Engineer: Which surface of the target, a DUF6169 family protein from an unclassified Flavobacterium, does this 73-residue minibinder cover?

Target: MLIPYNYFLNENPQFYYFITKNEIEYRVAFIVDETFSAISGLDINNIFQIIVEKITDKIEKLDIQVSITIQSIIIAFFKNSQNSMLYVCDDKDNKSIKRFKVFNRWYSRSGIESTILKKDNVINCKSNNQNTIIYSSLLYHKENRNQKTIIEIYNKMQEILDEK

Starting binder: MKKLSKEEVEKKAKEILKEFVKQLKENKGDDFKWEDIFFETVAKLHALQSPYYTDEEISKSVFKRLDAVLDAQ

Modelled complex:
Amino acid sequence: MLIPYNYFLNENPQFYYFITKNEIEYRVAFIVDETFSAISGLDINNIFQIIVEKITDKIEKLDIQVSITIQSIIIAFFKNSQNSMLYVCDDKDNKSIKRFKVFNRWYSRSGIESTILKKDNVINCKSNNQNTIIYSSLLYHKENRNQKTIIEIYNKMQEILDEK
Amino acid sequence: MKKLSKEEVEKKAKEILKEFVKQLKENKGDDFKWEDIFFETVAKLHALQSPYYTDEEISKSVFKRLDAVLDAQ
């Protein structure tokens, strides 16, 4: 099996990063999402938006190790069974469906499908006289103690945002 | 299930590799599809070799060989 790149934690601001054999820097951040606590009135503080960025603006050949590295970071994130992950991509550059497909592939190849469940939303939003499509995924451990509340809020968010 | 000889396993592996190269050429410029083709080929080679070799032996040789082919394209 190909080995993931070594990745490192930057602490202020907090993100993981790795540098590829082609000198390309990638960053993976987990940002606390407070919306679920605000809506439920419960102390739900283990929901994180995952943000994956290619920092180096350079065209590159396909590097299979990048995907393997991101999958390794996702696996490590879910070592805490109370963690939930939120992935959101908007269609600002008409590439949101492609990024969503890439994220779905990272999930399916991480080997976590038996313990980490995934629920998807597709949201049609109007903003600044433009229609945008937002693809999102909620990933949660099947043993998460807040599972029912998190799912109910996530479904409600789709209904609320589609009305706009 | 009939056990294949070492020569029969290698013959089938070469056929899978030929198909891998063909699929890469037919989808040149599509990195999303190339990644799918790569891992689909890994799965085929693993299934072929798994009755005869350990998962570790298969993984090391398959990934190294396929990555070299991919880099050559």
């Amino acid at each position: 099996m190909l080995i993931p790149y070594n990745y490192f934690l930057n602490e202020n601001p907090q993100f993981y990063y790795f540098i590829t054999k082609n000198e390309i820097e990638y960053r993976v951040a987990f940002i606390v999402d407070e919306t679920f606590s605000a809506i439920s009135g419960l102390d739900i503080n283990n929901i994180f938006q995952i943000i994956v960025e290619k920092i180096t603006d350079k065209i590159e050949k396909l590097d299979i190790q990048v995907s393997i590295t991101i999958q390794s970071i996702i696996i490590a994130f879910f070592k805490n069974s109370q963690n939930s992950m939120l992935y959101v991509c908007d269609d600002k550059d008409n590439k949101s469906i492609k990024r969503f497909k890439v994220f779905n592939r990272w999930y399916s190849r991480s080997g976590i499908e038996s313990t980490i469940l995934k629920k998807d939303n597709v949201i049609n939003c109007k903003s600044n006289n433009q229609n945008t499509i937002i693809y999102s995924s909620l990933l949660y451990h099947k043993e998460n103690r807040n599972q029912k509340t998190i799912i109910e809020i996530y479904n409600k968010m789709q209904e609320i945002l589609d009305e706009k | 299930m009939k056990k294949l000889s070492k020569e029969e396993v290698e013959k089938k592996a070469k056929e899978i590799l030929k198909e891998f190269v063909k699929q890469l050429k037919e989808n040149k410029g599509d990195d999303f599809k190339w990644e799918d083709i790569f891992f689909e080929t890994v799965a085929k080679l693993h299934a072929l070799q798994s009755p005869y070799y350990t998962d570790e032996e298969i993984s090391k040789s398959v990934f190294k060989r396929l990555d070299a082919v991919l880099d050559a394209q």

Analyst: It covers a hydrophobic patch around the target's Ile64 and Ile68, a basic helical face bearing Lys101, Arg105 and Arg109, and the N-terminus. All structures and binding effects here are computed estimates, untested by experiment.

Engineer: What does F32K+S59K do to affinity?

Analyst: It sharply lowers predicted affinity. The binder's Phe32, in helix 2, lies against target Lys101, Val102 and Arg105, while Ser59, in helix 3, meets Met1. The mutant has no reliable placement; a lysine facing that basic patch may be repelled.

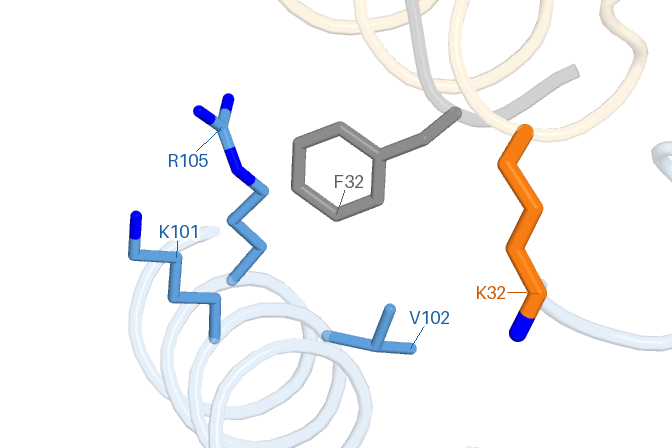
F32K beside target Lys101, Val102 and Arg105, with the old side chain gray, the new orange and the target blue. These views use one predicted model apiece and draw its polar contacts as dashes; the discussion ignores those that don't recur across predictions.

Engineer: True or false: E35N+S59V+D67I+D71E would favor binding.

Analyst: False; it is predicted to disfavor binding strongly. The binder's Glu35 hydrogen-bonds to target Ser67 and forms salt bridges with Arg105 and Arg109. Asparagine is shorter and neutral, but with four changes and uncertain docking, blame is unclear.

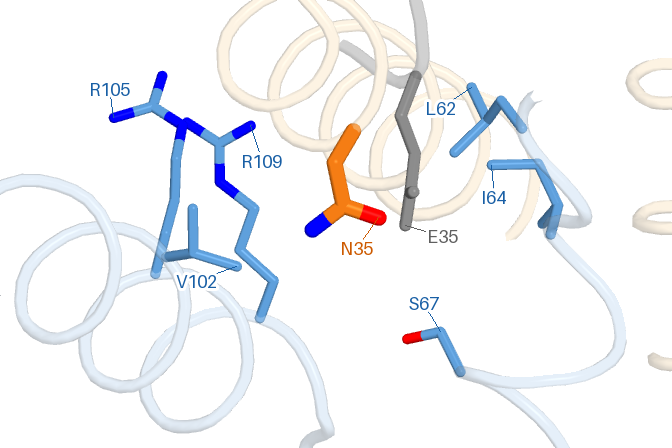
E35N near target Ser67, Arg105 and Arg109.

Engineer: Would F32Y+E35L be a stronger or weaker candidate?

Analyst: Much weaker, the predictions suggest. Tyrosine preserves the binder's ring, but leucine cannot reproduce Glu35's polar bonds. No dependable complex emerges to separate their effects.

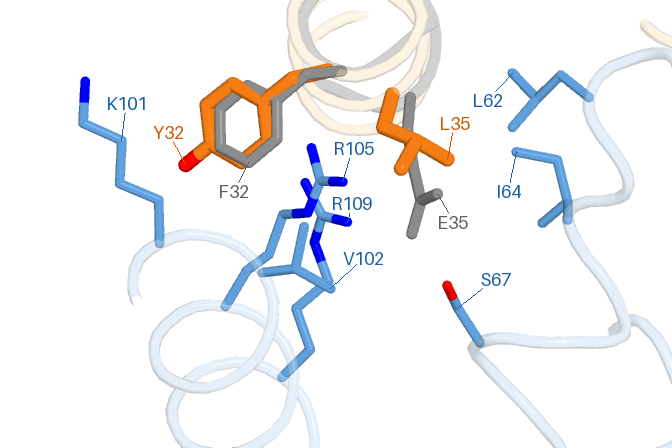
F32Y+E35L laid onto the earlier design's pose, near target Val102 and Arg105.

Engineer: How does F32L+E35K+S59V+D71A alter the interaction?

Analyst: The modelled interaction is greatly diminished, and the placement is unresolved. The binder loses its ring at 32 and reverses its charge at 35, plausibly repelling the target's arginines.

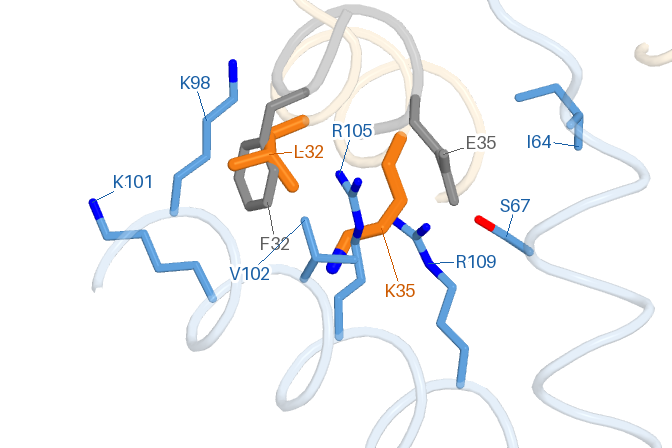
F32L+E35K laid onto the earlier design's pose, near target Lys101, Arg105 and Arg109.

Engineer: With F32S+D36S+F39Y+K60R, would binding remain the same?

Analyst: No, it is expected to fall steeply. The binder's Asp36 pairs with both target arginines, and Phe39 covers Ile64, Ile68 and Arg109. The two serines remove a ring and a charge, though uncertain docking obscures each change's role.

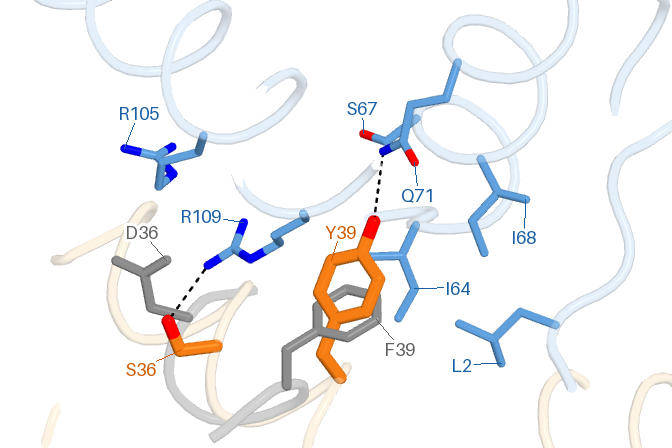
F39Y and D36S near target Ile68, Gln71, Arg105 and Arg109.

Engineer: What does F32L+E35R+D36L+F63L do to affinity?

Analyst: Predicted affinity drops heavily, with no settled binding mode. Both binder acids facing the target's arginines disappear, which probably spoils the charge match. Phe63, the helix 3 ring against target Met1 and Leu2, also goes.

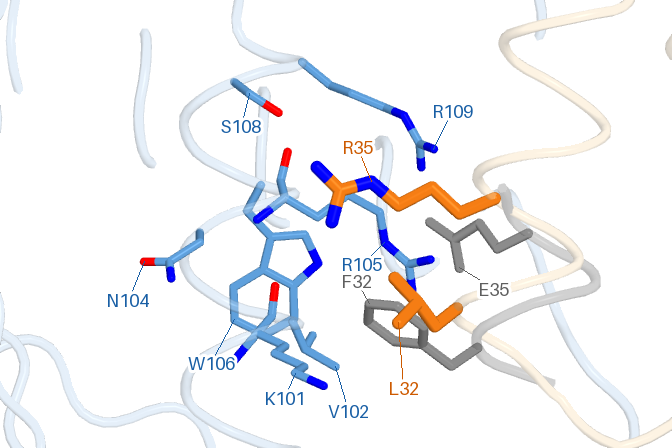
E35R and F32L laid onto the earlier design's pose, near target Arg105 and Arg109.

Engineer: True or false: D36E+S59K would favor binding.

Analyst: False; predicted binding is about the same. The binder's Lys59 still meets target Met1. Glu36 only grazes Arg105, and Glu35 loses its bridge to Arg109, so those particular salt bridges seem dispensable.

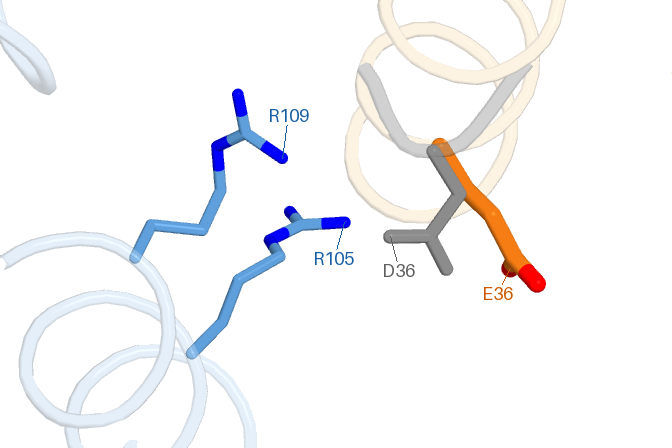
D36E beside target Arg105 and Arg109.

Engineer: Is F32H+E35N+F39W+D71E a stronger or weaker candidate?

Analyst: Far weaker, by prediction. The binder trades Phe32 for a more polar ring, neutralizes Glu35 and adds bulk over target Ile64 and Ile68. Without a trustworthy complex, any of these might contribute.

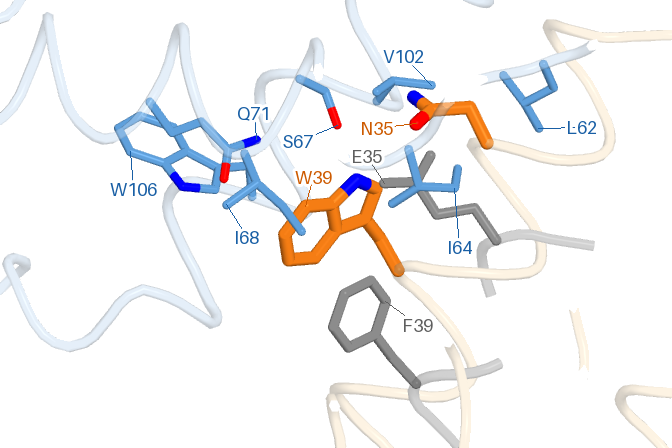
E35N and F39W near target Ile64, Ser67 and Ile68.

Engineer: How does D36N+L70F alter the interaction?

Analyst: It is diminished in the predictions, and the docking becomes doubtful. Unlike glutamate, asparagine removes the binder's charge at 36. Alternatively, phenylalanine may crowd target Ile64, where Leu70 rests.

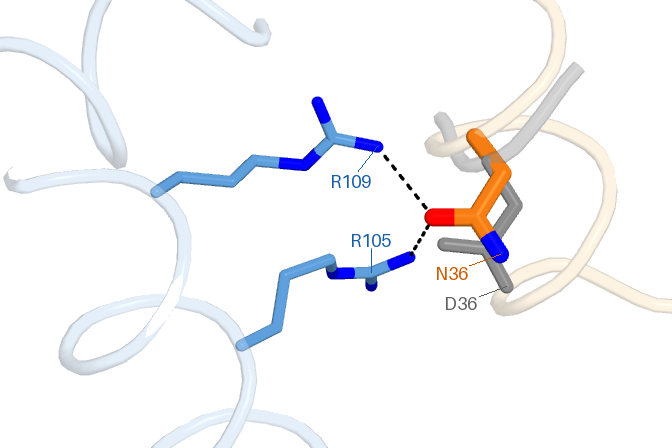
D36N beside target Arg105 and Arg109.

Engineer: If F32M+W34R were the only difference, would binding stay the same?

Analyst: No, it is expected to decrease. Methionine may replace Phe32's flat surface poorly. The binder's Trp34 only brushes target Leu62, but could support the binder's own fold. The mutant's placement is too uncertain to tell.

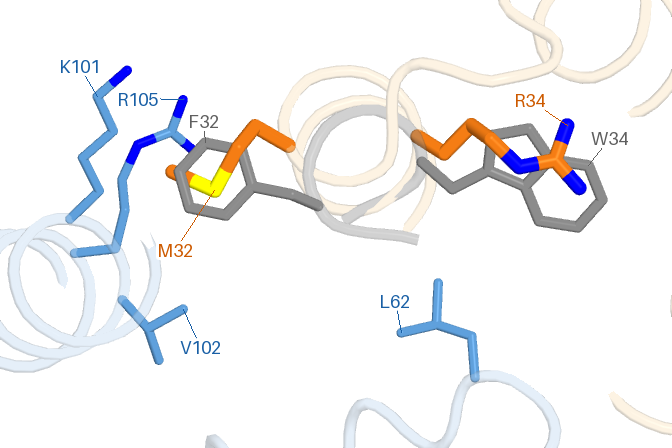
F32M+W34R near target Leu62, Val102 and Arg105.

Engineer: What does W34Q+E35I do to affinity?

Analyst: It greatly lowers computed affinity, leaving no convincing arrangement. Isoleucine cannot supply Glu35's bonds to target Ser67 and the arginines, though losing the binder's Trp34 may also matter.

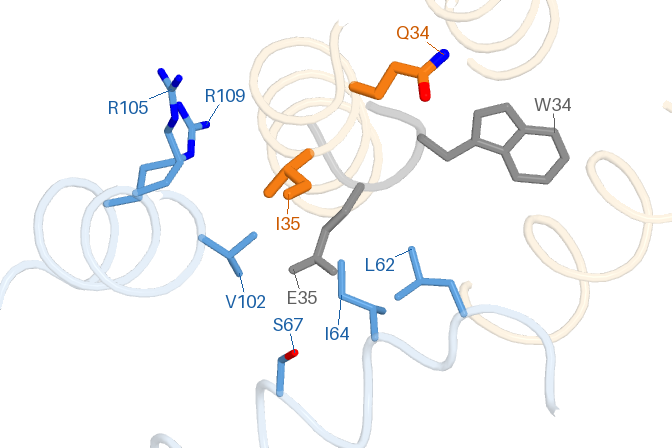
E35I and W34Q near target Leu62, Ser67 and Arg105.

Engineer: True or false: F39Y+F63M would favor binding.

Analyst: True, and strongly so in the predictions; this becomes the running best. The binder's Tyr39 keeps the old ring's contacts, reaches target Leu2 and hydrogen-bonds to Gln71. Met63 gives up Met1, keeps Leu2 and gains Gln65. The binder's Glu35 and Asp36 no longer bridge to Arg109.

Either change could drive the gain. F39Y also appeared in an earlier losing mutant, so it cannot offset every accompanying change.

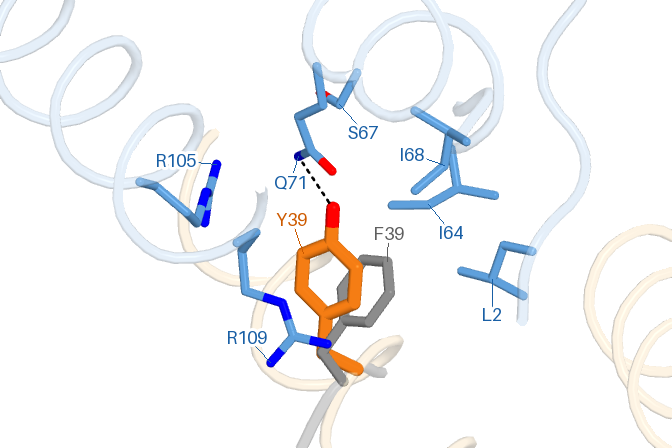
F39Y near target Leu2, Ile64, Ile68 and Gln71.

Engineer: Would F32N+Y39F+V42L+L70E be stronger or weaker than that running best?

Analyst: Much weaker, it appears from the modelling, which finds no firm placement. The binder loses Phe32's ring and the hydroxyl that bonds to target Gln71. It also enlarges Val42 beside Leu2 and puts a charge near Leu62.

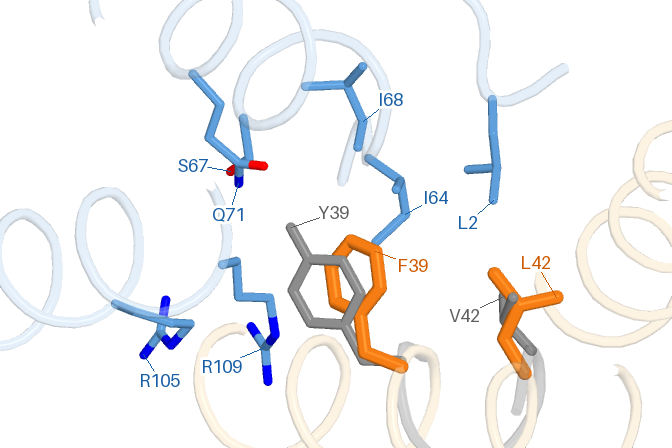
Y39F and V42L near target Leu2, Ile68 and Gln71.

Engineer: How does F32I+E35M+D36N+Y39E alter the interaction?

Analyst: The predicted interaction is severely diminished, with no credible docking. The binder loses two rings and both acids paired with target Arg105. Glutamate at 39 probably also suits the target's isoleucines poorly.

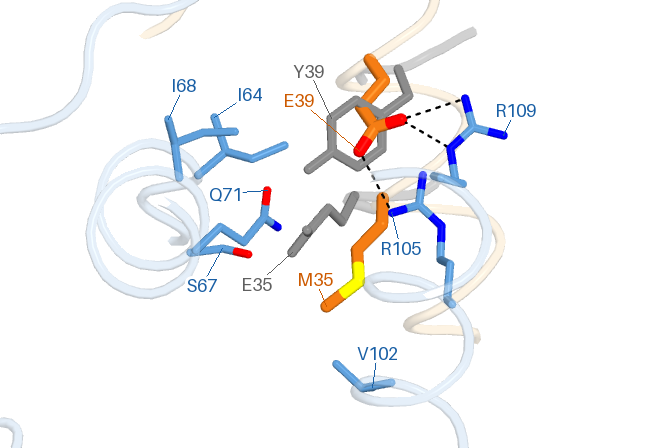
Y39E and E35M near target Ile64, Ile68 and Arg105.

Engineer: With S5T+V42S+H46F+M63Q, would binding remain the same?

Analyst: No, it is predicted to increase, making this the running best. The binder's Gln63 keeps target Leu2 and Gln65 and adds Ile3, hydrogen-bonding to its backbone. Phe46, in helix 2, meets Met1, where histidine had no lasting contact. Ser42 loosens its contact with Leu2, and position 5, in a loop, still has no steady partner. A better hold on the target's N-terminus is a plausible explanation, though no change is isolated.

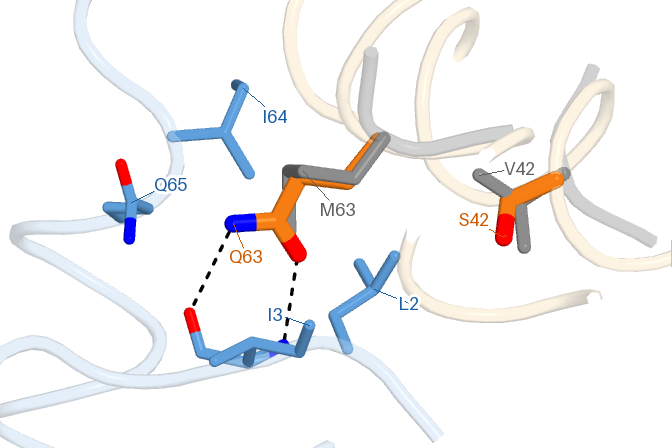
M63Q and V42S near target Leu2, Ile3 and Gln65.

Engineer: What does F32E+Y39F do to affinity?

Analyst: It lowers predicted affinity substantially. The binder's Glu32 forms a salt bridge with target Arg105, but Phe32's packing is gone, and Phe39 cannot bond to Gln71. Glu35 and Asp36 regain Arg109, while Glu35 loses Arg105 and Asp67 loses Lys21. Rearranged charge pairs apparently cannot compensate.

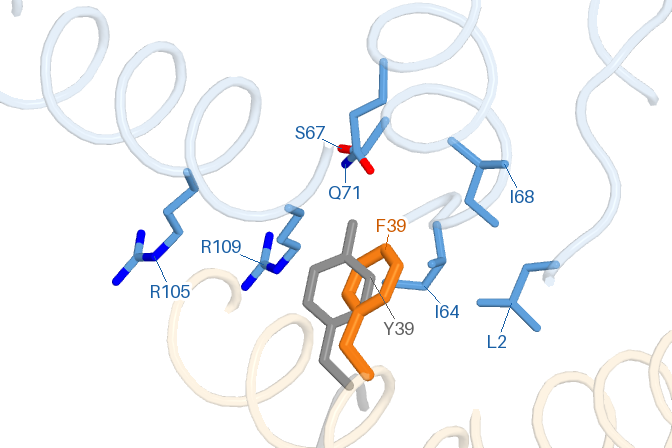
Y39F near target Ile64, Ile68 and Gln71.

Engineer: Which design comes out best overall?

Analyst: The one carrying S5T+F39Y+V42S+H46F+F63Q, with a confidently modelled interface and far better predicted binding than the start.

Final binder: MKKLTKEEVEKKAKEILKEFVKQLKENKGDDFKWEDIFYETSAKLFALQSPYYTDEEISKSVQKRLDAVLDAQ

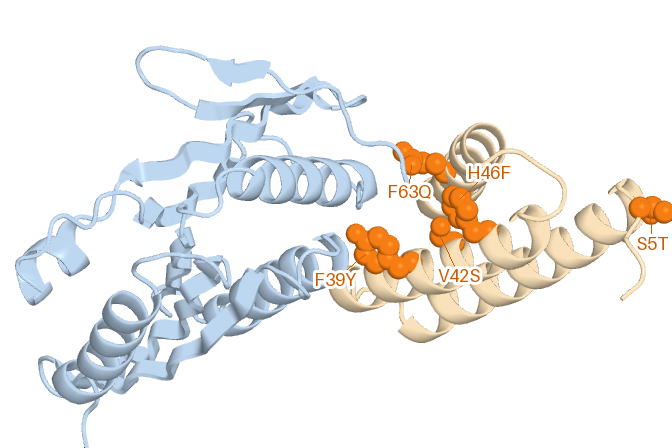
The whole final complex, with the target pale blue, the binder pale orange and side chains that differ from the start as orange spheres.

Engineer: What does this target want from a binder?

Analyst: The predictions favor phenylalanine at binder position 32 against target Lys101, Val102 and Arg105, glutamate at 35 for Ser67 and Arg105, and an acid at 36. Tyrosine at 39 covers the target's isoleucines and bonds to Gln71. At the target's N-terminus, they favor a design with an aromatic ring at 46 and a backbone-bonding glutamine at 63.

They argue against removing the acids that face the basic helix, placing positive charge there, or trading ring packing for a salt bridge. Every mutant replacing the binder's Phe32 or Glu35 fares worse, though always alongside other changes, so these preferences remain inferences.